The target is an XRE family transcriptional regulator from Nonomuraea, possibly a single domain of it.

Target sequence: MAHNVKLRRDEFADQAAALGLDSQSAQARAIGVHVSIHNRVITGKTKDLSGPYVIGILRLLGDDTVREQIEALFDVDEQVAS

Starting nanobody, numbered sequentially along the chain: QVQLQESGGGLVQAGGSLRLSCAASGSFRSILVMGWYRQAPGKQRELVAHSYRNGYTDYADSVKGRFTISRDNAKNTVYLQMNSLKPEDTAVYYCNAVAKIRPLELGEYWGQGTQVTVSS

Nothing here is measured: all structures and effects on binding are computational predictions.

The first trial makes Leu32→Lys and Tyr52→Asp in the binder, and the predicted consequence is greatly weakened binding. In the starting design, Leu32 in CDR1 rests against target Leu19 and Leu61, while Tyr52 in CDR2 covers target Leu19, Leu21 and Leu60 and hydrogen-bonds to the Leu19 backbone. The variant has no reliable modelled pose, plausibly because burying charges against leucines is costly. The starting design remains the template, meaning the best design so far, on which each trial builds.

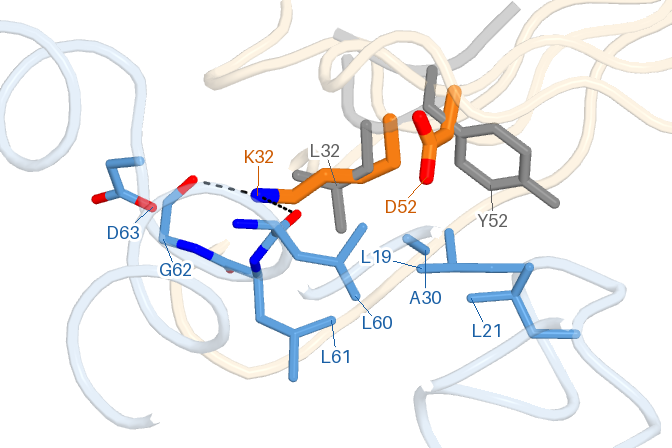
Leu32→Lys and Tyr52→Asp, with old side chains in gray, new ones in orange, and target residues, including Leu19, Leu21, Leu60 and Leu61, in blue. Throughout, dashed lines are the polar contacts of just the one model drawn; the discussion ignores those that don't recur across predictions.

Summed up briefly, the prediction for Ser30→Asn with Leu106→Ile is much worse. In the template, Ser30 in CDR1 sits against target Asp63 and hydrogen-bonds to target Asp64, and Leu106 in CDR3 touches target Gln15. The variant cannot be placed with confidence. Asparagine may be too large for the serine's niche, but this trial cannot separate the two mutations, and neither is kept.

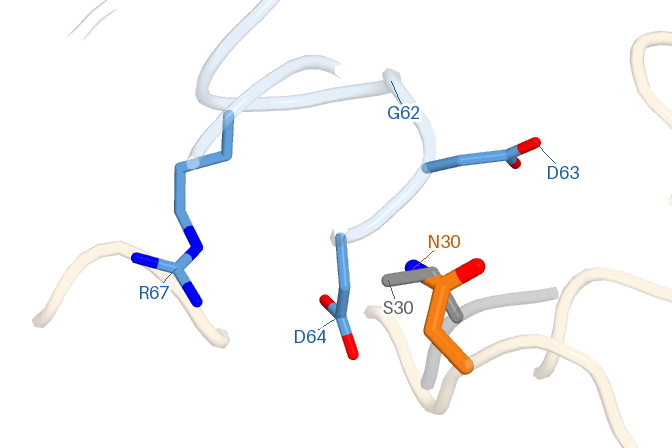
Ser30→Asn beside target Gly62, Asp63, Asp64 and Arg67.

Trial 3, Leu32→His with Arg53→Gln: predicted binding holds about steady versus the template. His32 keeps the leucine's contacts, reaches target Gly62 and hydrogen-bonds to the backbone of target Leu60. Arg53 in CDR2 forms a salt bridge with target Asp64 but lies near the like charge of target Arg67. Glutamine instead hydrogen-bonds to that arginine and to the target backbone at Arg59, Leu60 and Gly62, while binder Ser30 loses its bond to target Asp64. Gains and losses seem to cancel, and the template stays.

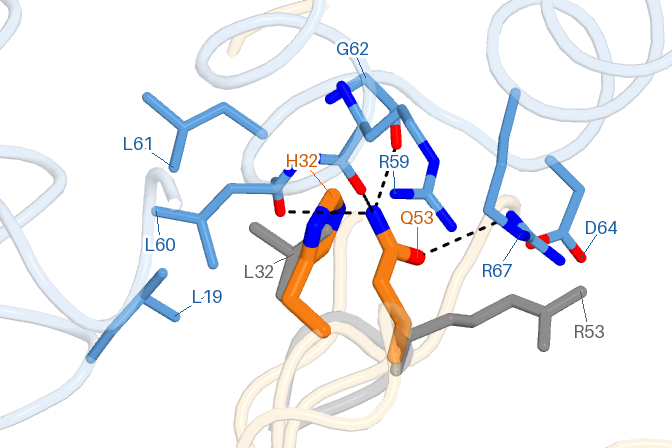
Arg53→Gln and Leu32→His with target Leu19, Arg59, Leu60, Gly62, Asp64 and Arg67.

Predicted affinity for the Ser30→Asp, Tyr56→Gly variant drops sharply, and no dependable pose emerges. Aspartate would put a negative charge where serine meets the acidic target residues Asp63 and Asp64. Glycine removes a CDR2 ring that lies against target Arg29 and Ala30 and hydrogen-bonds to the former. Either could explain the loss, and both are dropped.

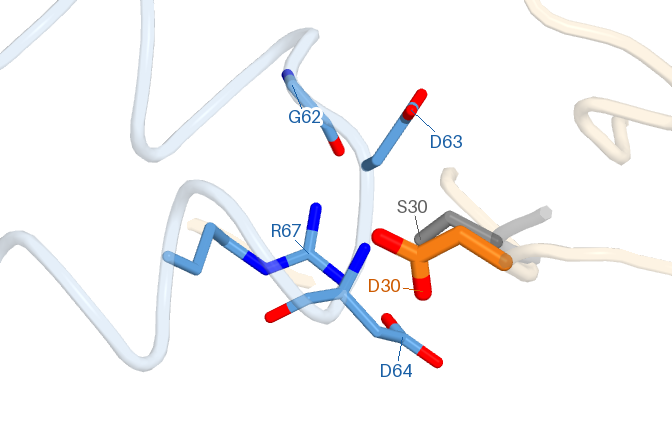
Ser30→Asp, laid onto the template's pose, near target Asp63, Asp64 and Arg67.

Binding is next evaluated for Ser30→Tyr with Lys100→Tyr, a pair predicted to hurt it badly. Lys100 in CDR3 hydrogen-bonds to the backbone of target Leu61 and forms a salt bridge with target Asp63. Tyrosine cannot supply that charge, and a second ring in place of the small Ser30 may crowd the same target loop. With no trustworthy pose, this remains inference. The template is unchanged.

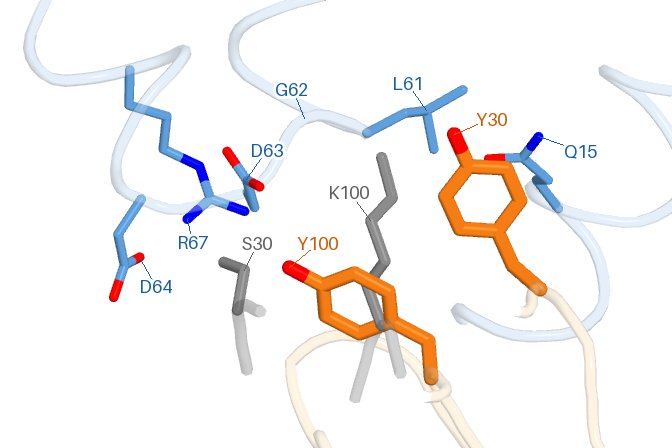
Lys100→Tyr and Ser30→Tyr around target Leu61, Gly62, Asp63 and Asp64.

Carrying Tyr52→Met and Arg53→Leu, the binder is predicted to interact far more weakly than the template does. Both replacements are hydrophobic, but methionine lacks the ring and hydroxyl that tyrosine presents to the target's leucines and backbone, and leucine cannot pair with target Asp64. The variant's placement is too uncertain to show which matters more, and it is set aside.

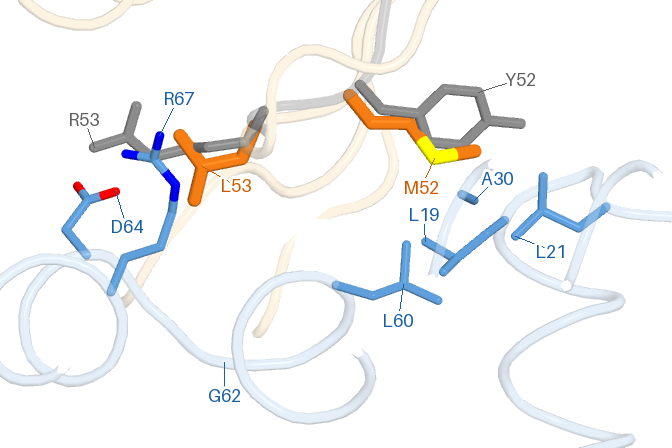
Tyr52→Met and Arg53→Leu with target Leu19, Leu21, Leu60, Asp64 and Arg67.

The computed consequence of Tyr52→His with Tyr56→Ile is much weaker binding, without a credible pose. Histidine is smaller and more polar than tyrosine and probably covers the target leucines less well. Isoleucine cannot reproduce the hydrogen bond from Tyr56 to target Arg29. Both tyrosines stay.

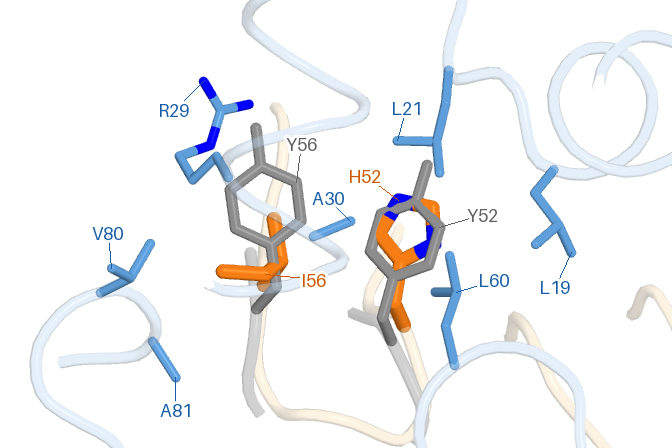
Tyr56→Ile and Tyr52→His with target Leu19, Leu21, Arg29, Ala30 and Leu60.

In short, the forecast for Tyr56→Pro with Val98→Tyr is far worse. Proline gives up the tyrosine's hold on target Arg29 and Ala30 and may distort CDR2. In CDR3, a rigid ring may not fit where Val98 meets target Leu19. No reliable pose is available to check either idea, and the pair is discarded.

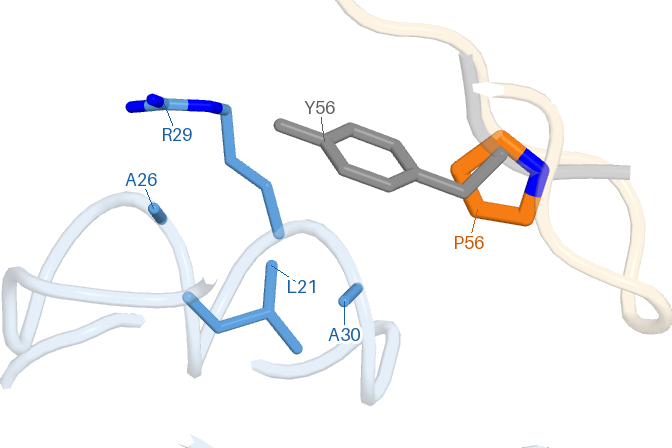
Tyr56→Pro, laid onto the template's pose, near target Leu21, Ala26, Arg29 and Ala30.

Trial 9, Arg53→Ile with Val98→Arg: predicted binding improves greatly over the template. Ile53 still leans on target Arg67, giving up the salt bridge to target Asp64 but also ending the close approach of two positive charges. Arg98 keeps valine's contact with target Leu19 and adds a hydrogen bond to the backbone of target Ala18. Arginine can do both because its long hydrocarbon stem ends in hydrogen-bond donors. Elsewhere, binder Leu106 gains contact with target Ala18, and binder Ser30 eases off target Asp63. The credit cannot be divided, and both mutations enter the template.

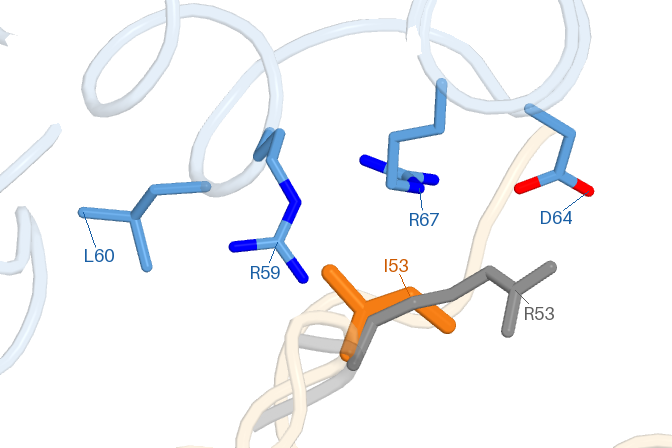
Arg53→Ile beside target Arg59, Leu60, Asp64 and Arg67.

Predicted affinity goes down for the binder with Arg29→His and Ile53→Gln. In CDR1, His29 replaces a salt bridge to target Asp63 with a hydrogen bond and close packing. Gln53 trades contact with target Arg67 for hydrogen bonds to the target backbone at Arg59, Leu60 and Gly62. Binder Lys100 also loses its salt bridge, and binder Leu106 leaves target Gln15. The new bonds may not repay the loss of both charged partners of target Asp63. Neither mutation is kept.

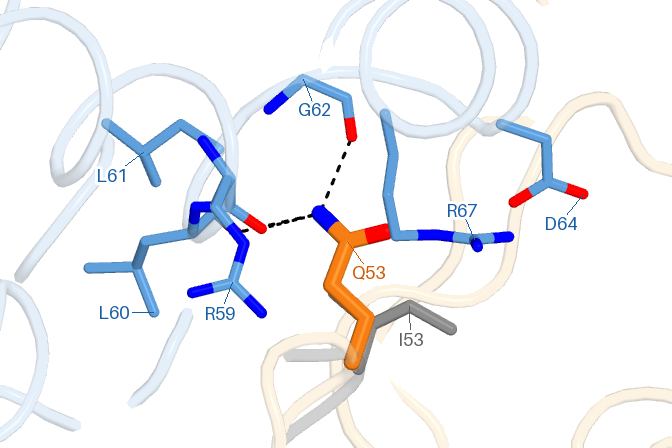
Ile53→Gln with target Arg59, Leu60, Gly62 and Arg67.

Evaluated together, Tyr52→Ala and Lys100→Glu severely hurt modelled binding. Ala52 only grazes target Leu60, losing the contact with target Leu21 and the bond to the target Leu19 backbone. Glu100 puts a negative charge beside target Asp63, where lysine offers a positive one. Target Arg29 loses its hydrogen bond to binder Tyr56 and pairs with binder Asp58 instead. That salt bridge apparently cannot offset lost packing and added repulsion, so the template stands.

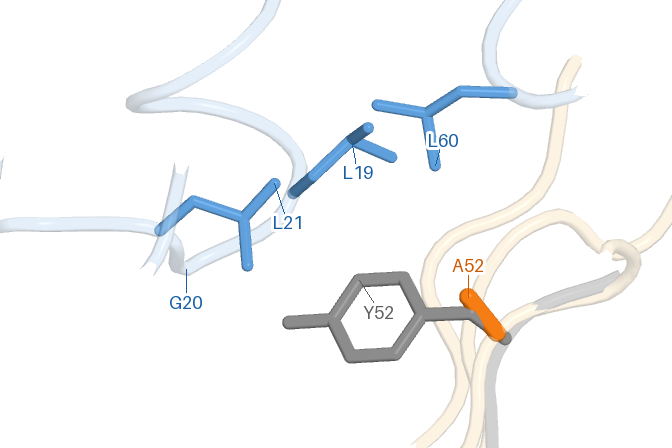
Tyr52→Ala with target Leu19, Gly20, Leu21 and Leu60.

With Tyr52→Met and Arg98→Lys, the binder forms a predicted interaction much weaker than the template's. Met52 still touches target Leu21 and Leu60, and Lys98 lies along target Ala18 and Leu19. However, neither keeps its predecessor's hydrogen bond to the target backbone, and binder Tyr56 loses its bond to target Arg29. This suggests that packing alone is not enough here. The variant is dropped.

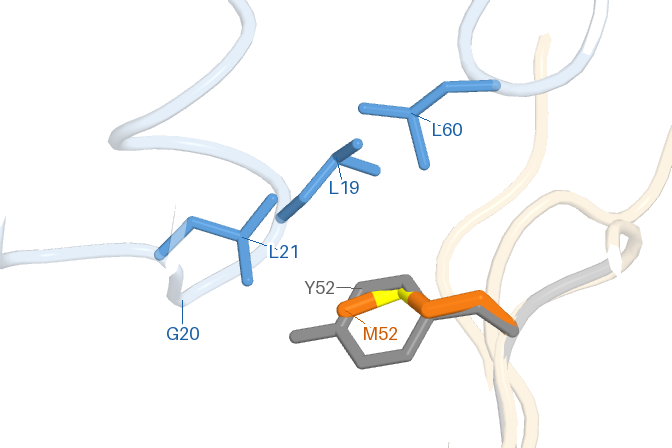
Tyr52→Met with target Leu19, Gly20, Leu21 and Leu60.

The expected consequence of Asp58→Glu with Leu106→Ile is strengthened binding. Asp58 in CDR2 has no steady target contact, and the longer glutamate just brushes target Gly20 and Leu21. Ile106 keeps contact with target Gln15 and Ala18 and adds target Leu19, so its branching may suit this helix better. Both mutations are carried forward. The same isoleucine appears in the much poorer second trial, which suggests that Asn30 or the earlier template accounts for that loss.

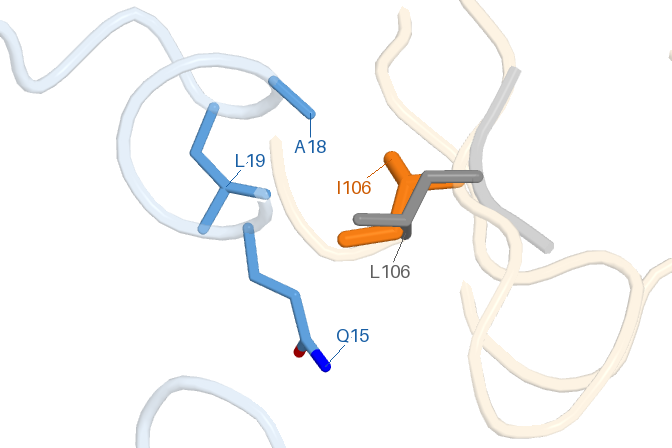
Leu106→Ile against target Gln15, Ala18 and Leu19.

Put briefly, the prediction for the reversions Arg98→Val and Ile106→Leu is much worse. Val98 still touches target Leu19 but cannot bond to the backbone of target Ala18. Leu106 retains only target Gln15, and binder Tyr52 loses its packing against target Leu19. The result supports the value of covering this helix with CDR3, without isolating either position. Arg98 and Ile106 stay.

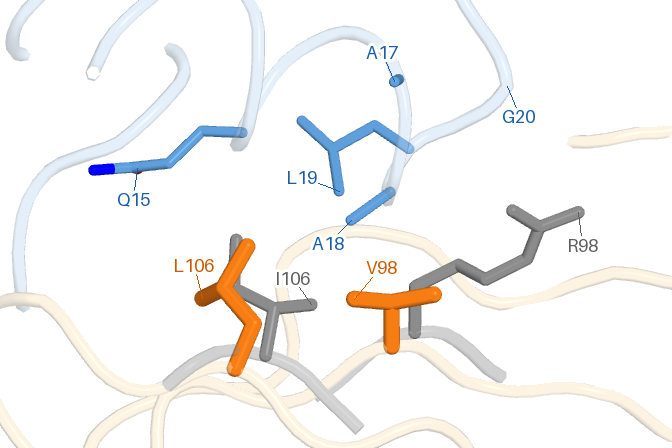
Arg98→Val and Ile106→Leu along target Gln15, Ala18 and Leu19.

Trial 15, binder Arg29→Ser with Val33→Ala: predicted binding deteriorates versus the template. Ser29 loses the salt bridge to target Asp63 and scarcely reaches that residue or its neighbor Asp64. Ala33 keeps only a trace of valine's contact with target Leu19. Both CDR1 side chains appear too short for their partners, and neither is adopted.

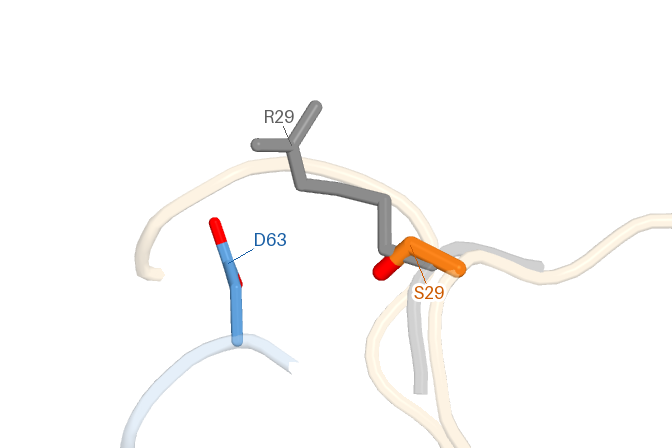
Binder Arg29→Ser beside target Asp63.

Predicted affinity for the Leu32→Tyr, Glu58→Tyr variant falls steeply. Tyr32 keeps contact with target Leu19 and Leu61 and adds hydrogen bonds to target Asp63 and the target Gly62 backbone. Tyr58 makes no lasting contact, and binder Ser30 loses a hydrogen bond to target Arg67. These contacts do not explain so large a drop. The template is retained.

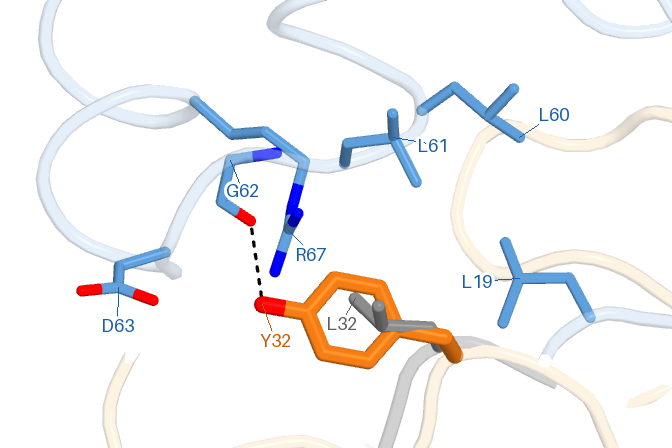
Leu32→Tyr among target Leu19, Leu61, Gly62 and Asp63.

Binding is then computed for Ile53→Asn with Asn54→Gln, which together hurt it. Asn53 still touches target Arg67, though with a more polar side chain. Gln54 keeps the asparagine's hydrogen bond to the backbone of target Ala30 and its contact with target Arg59, but loses target Leu60. Poorer nonpolar packing by CDR2 may outweigh the new contacts of binder Arg29 and Ser30 with target Asp63. The pair is not kept.

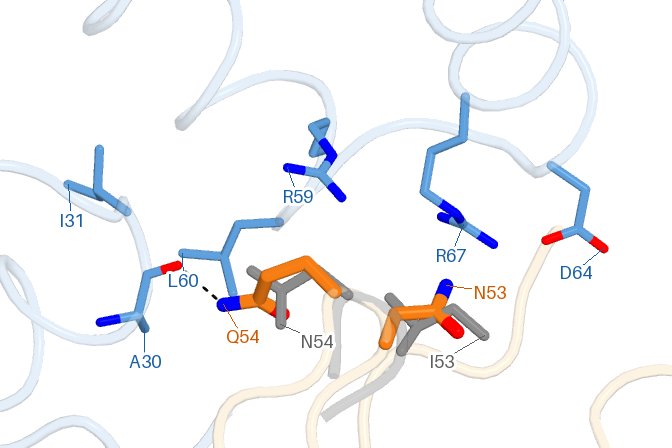
Asn54→Gln and Ile53→Asn with target Ala30, Arg59, Leu60 and Arg67.

Carrying Val33→Leu and Leu104→Thr, the binder is predicted to interact more strongly than the template does. Each position keeps its partner: the larger Leu33 meets target Leu19, and Thr104 in CDR3 meets target Glu11. Leucine may fill its space better, and threonine may suit a charged neighbor. Elsewhere, binder Arg29 and Ser30 settle against target Asp63, and binder Arg29 gains a backbone-to-backbone hydrogen bond with target Asp64. The improvement comes even though binder Lys100 loses its salt bridge and binder Ile106 leaves target Leu19. Both mutations join the template, their separate contributions unknown.

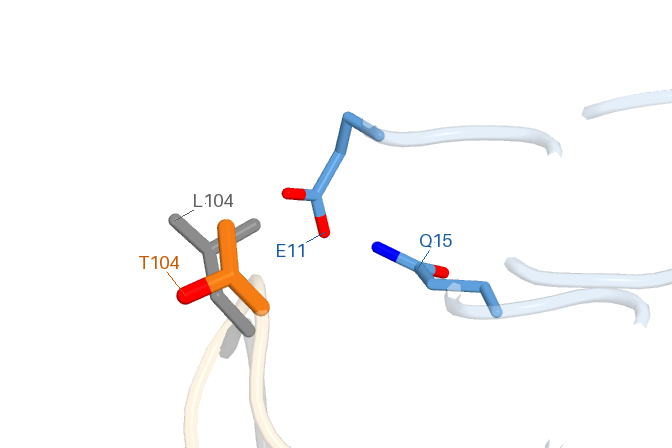
Leu104→Thr near target Glu11 and Gln15.

The predicted consequence of Arg98→Val with Lys100→Gln is greatly weakened binding, with no convincing pose. In the template, these residues hydrogen-bond to the target backbone at Ala18 and Leu61, respectively. Valine's side chain cannot make the first bond, and the shorter, neutral glutamine may miss the second, which would loosen CDR3 at two points. Neither is adopted.

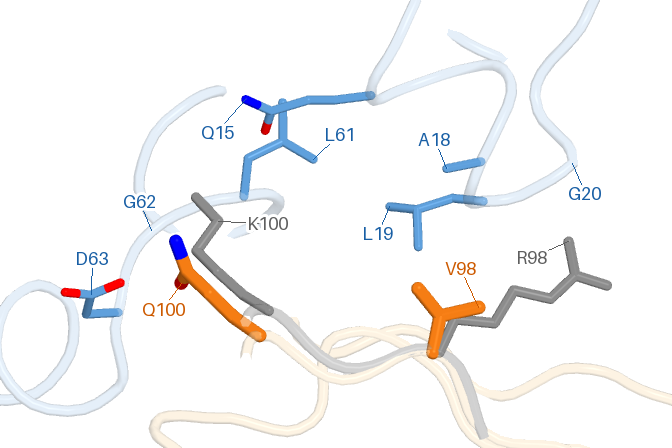
Lys100→Gln and Arg98→Val, laid onto the template's pose, with target Ala18, Leu19, Leu61 and Asp63.

The best design overall carries Val33→Leu, Arg53→Ile, Asp58→Glu, Val98→Arg, Leu104→Thr and Leu106→Ile. It is predicted to bind far better than the starting nanobody, and its interface is modelled with confidence.

Final sequence: QVQLQESGGGLVQAGGSLRLSCAASGSFRSILLMGWYRQAPGKQRELVAHSYINGYTEYADSVKGRFTISRDNAKNTVYLQMNSLKPEDTAVYYCNARAKIRPTEIGEYWGQGTQVTVSS

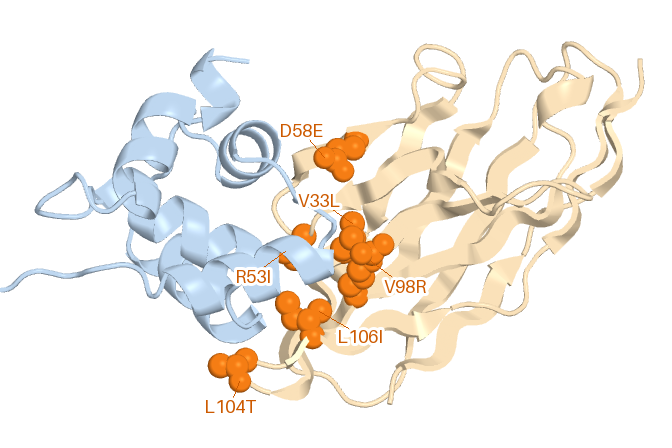
The final complex, with the target in pale blue, the binder in pale orange and side chains that differ from the start as orange spheres.

Because every trial pairs two mutations, preferences at single positions are inferences. The predictions favor a binder that covers the target's Leu19, Leu21, Leu60 and Leu61 with hydrophobic side chains, here Leu32, Leu33 and Tyr52. Around that patch, they favor side chains that hydrogen-bond to the target backbone: Tyr52, Asn54, Arg98 and Lys100. Facing the acidic target residues Asp63 and Asp64, they favor a long, positive Arg29 and a small, polar Ser30 on the binder. At the edges, the preferred binder sets Ile53 against target Arg67, Tyr56 against target Arg29, Thr104 against target Glu11, and Ile106 against target Gln15 and Ala18.

The predictions disfavor charges at binder positions 32 and 52, acidic residues near target Asp63, larger side chains at position 30, and replacement of either CDR2 tyrosine at the interface. Extra hydrogen bonds at positions 32 and 53 bring no predicted gain in the pairs tried. What the predictions favor most is close packing on the target's leucines with the surrounding bonds to its backbone intact.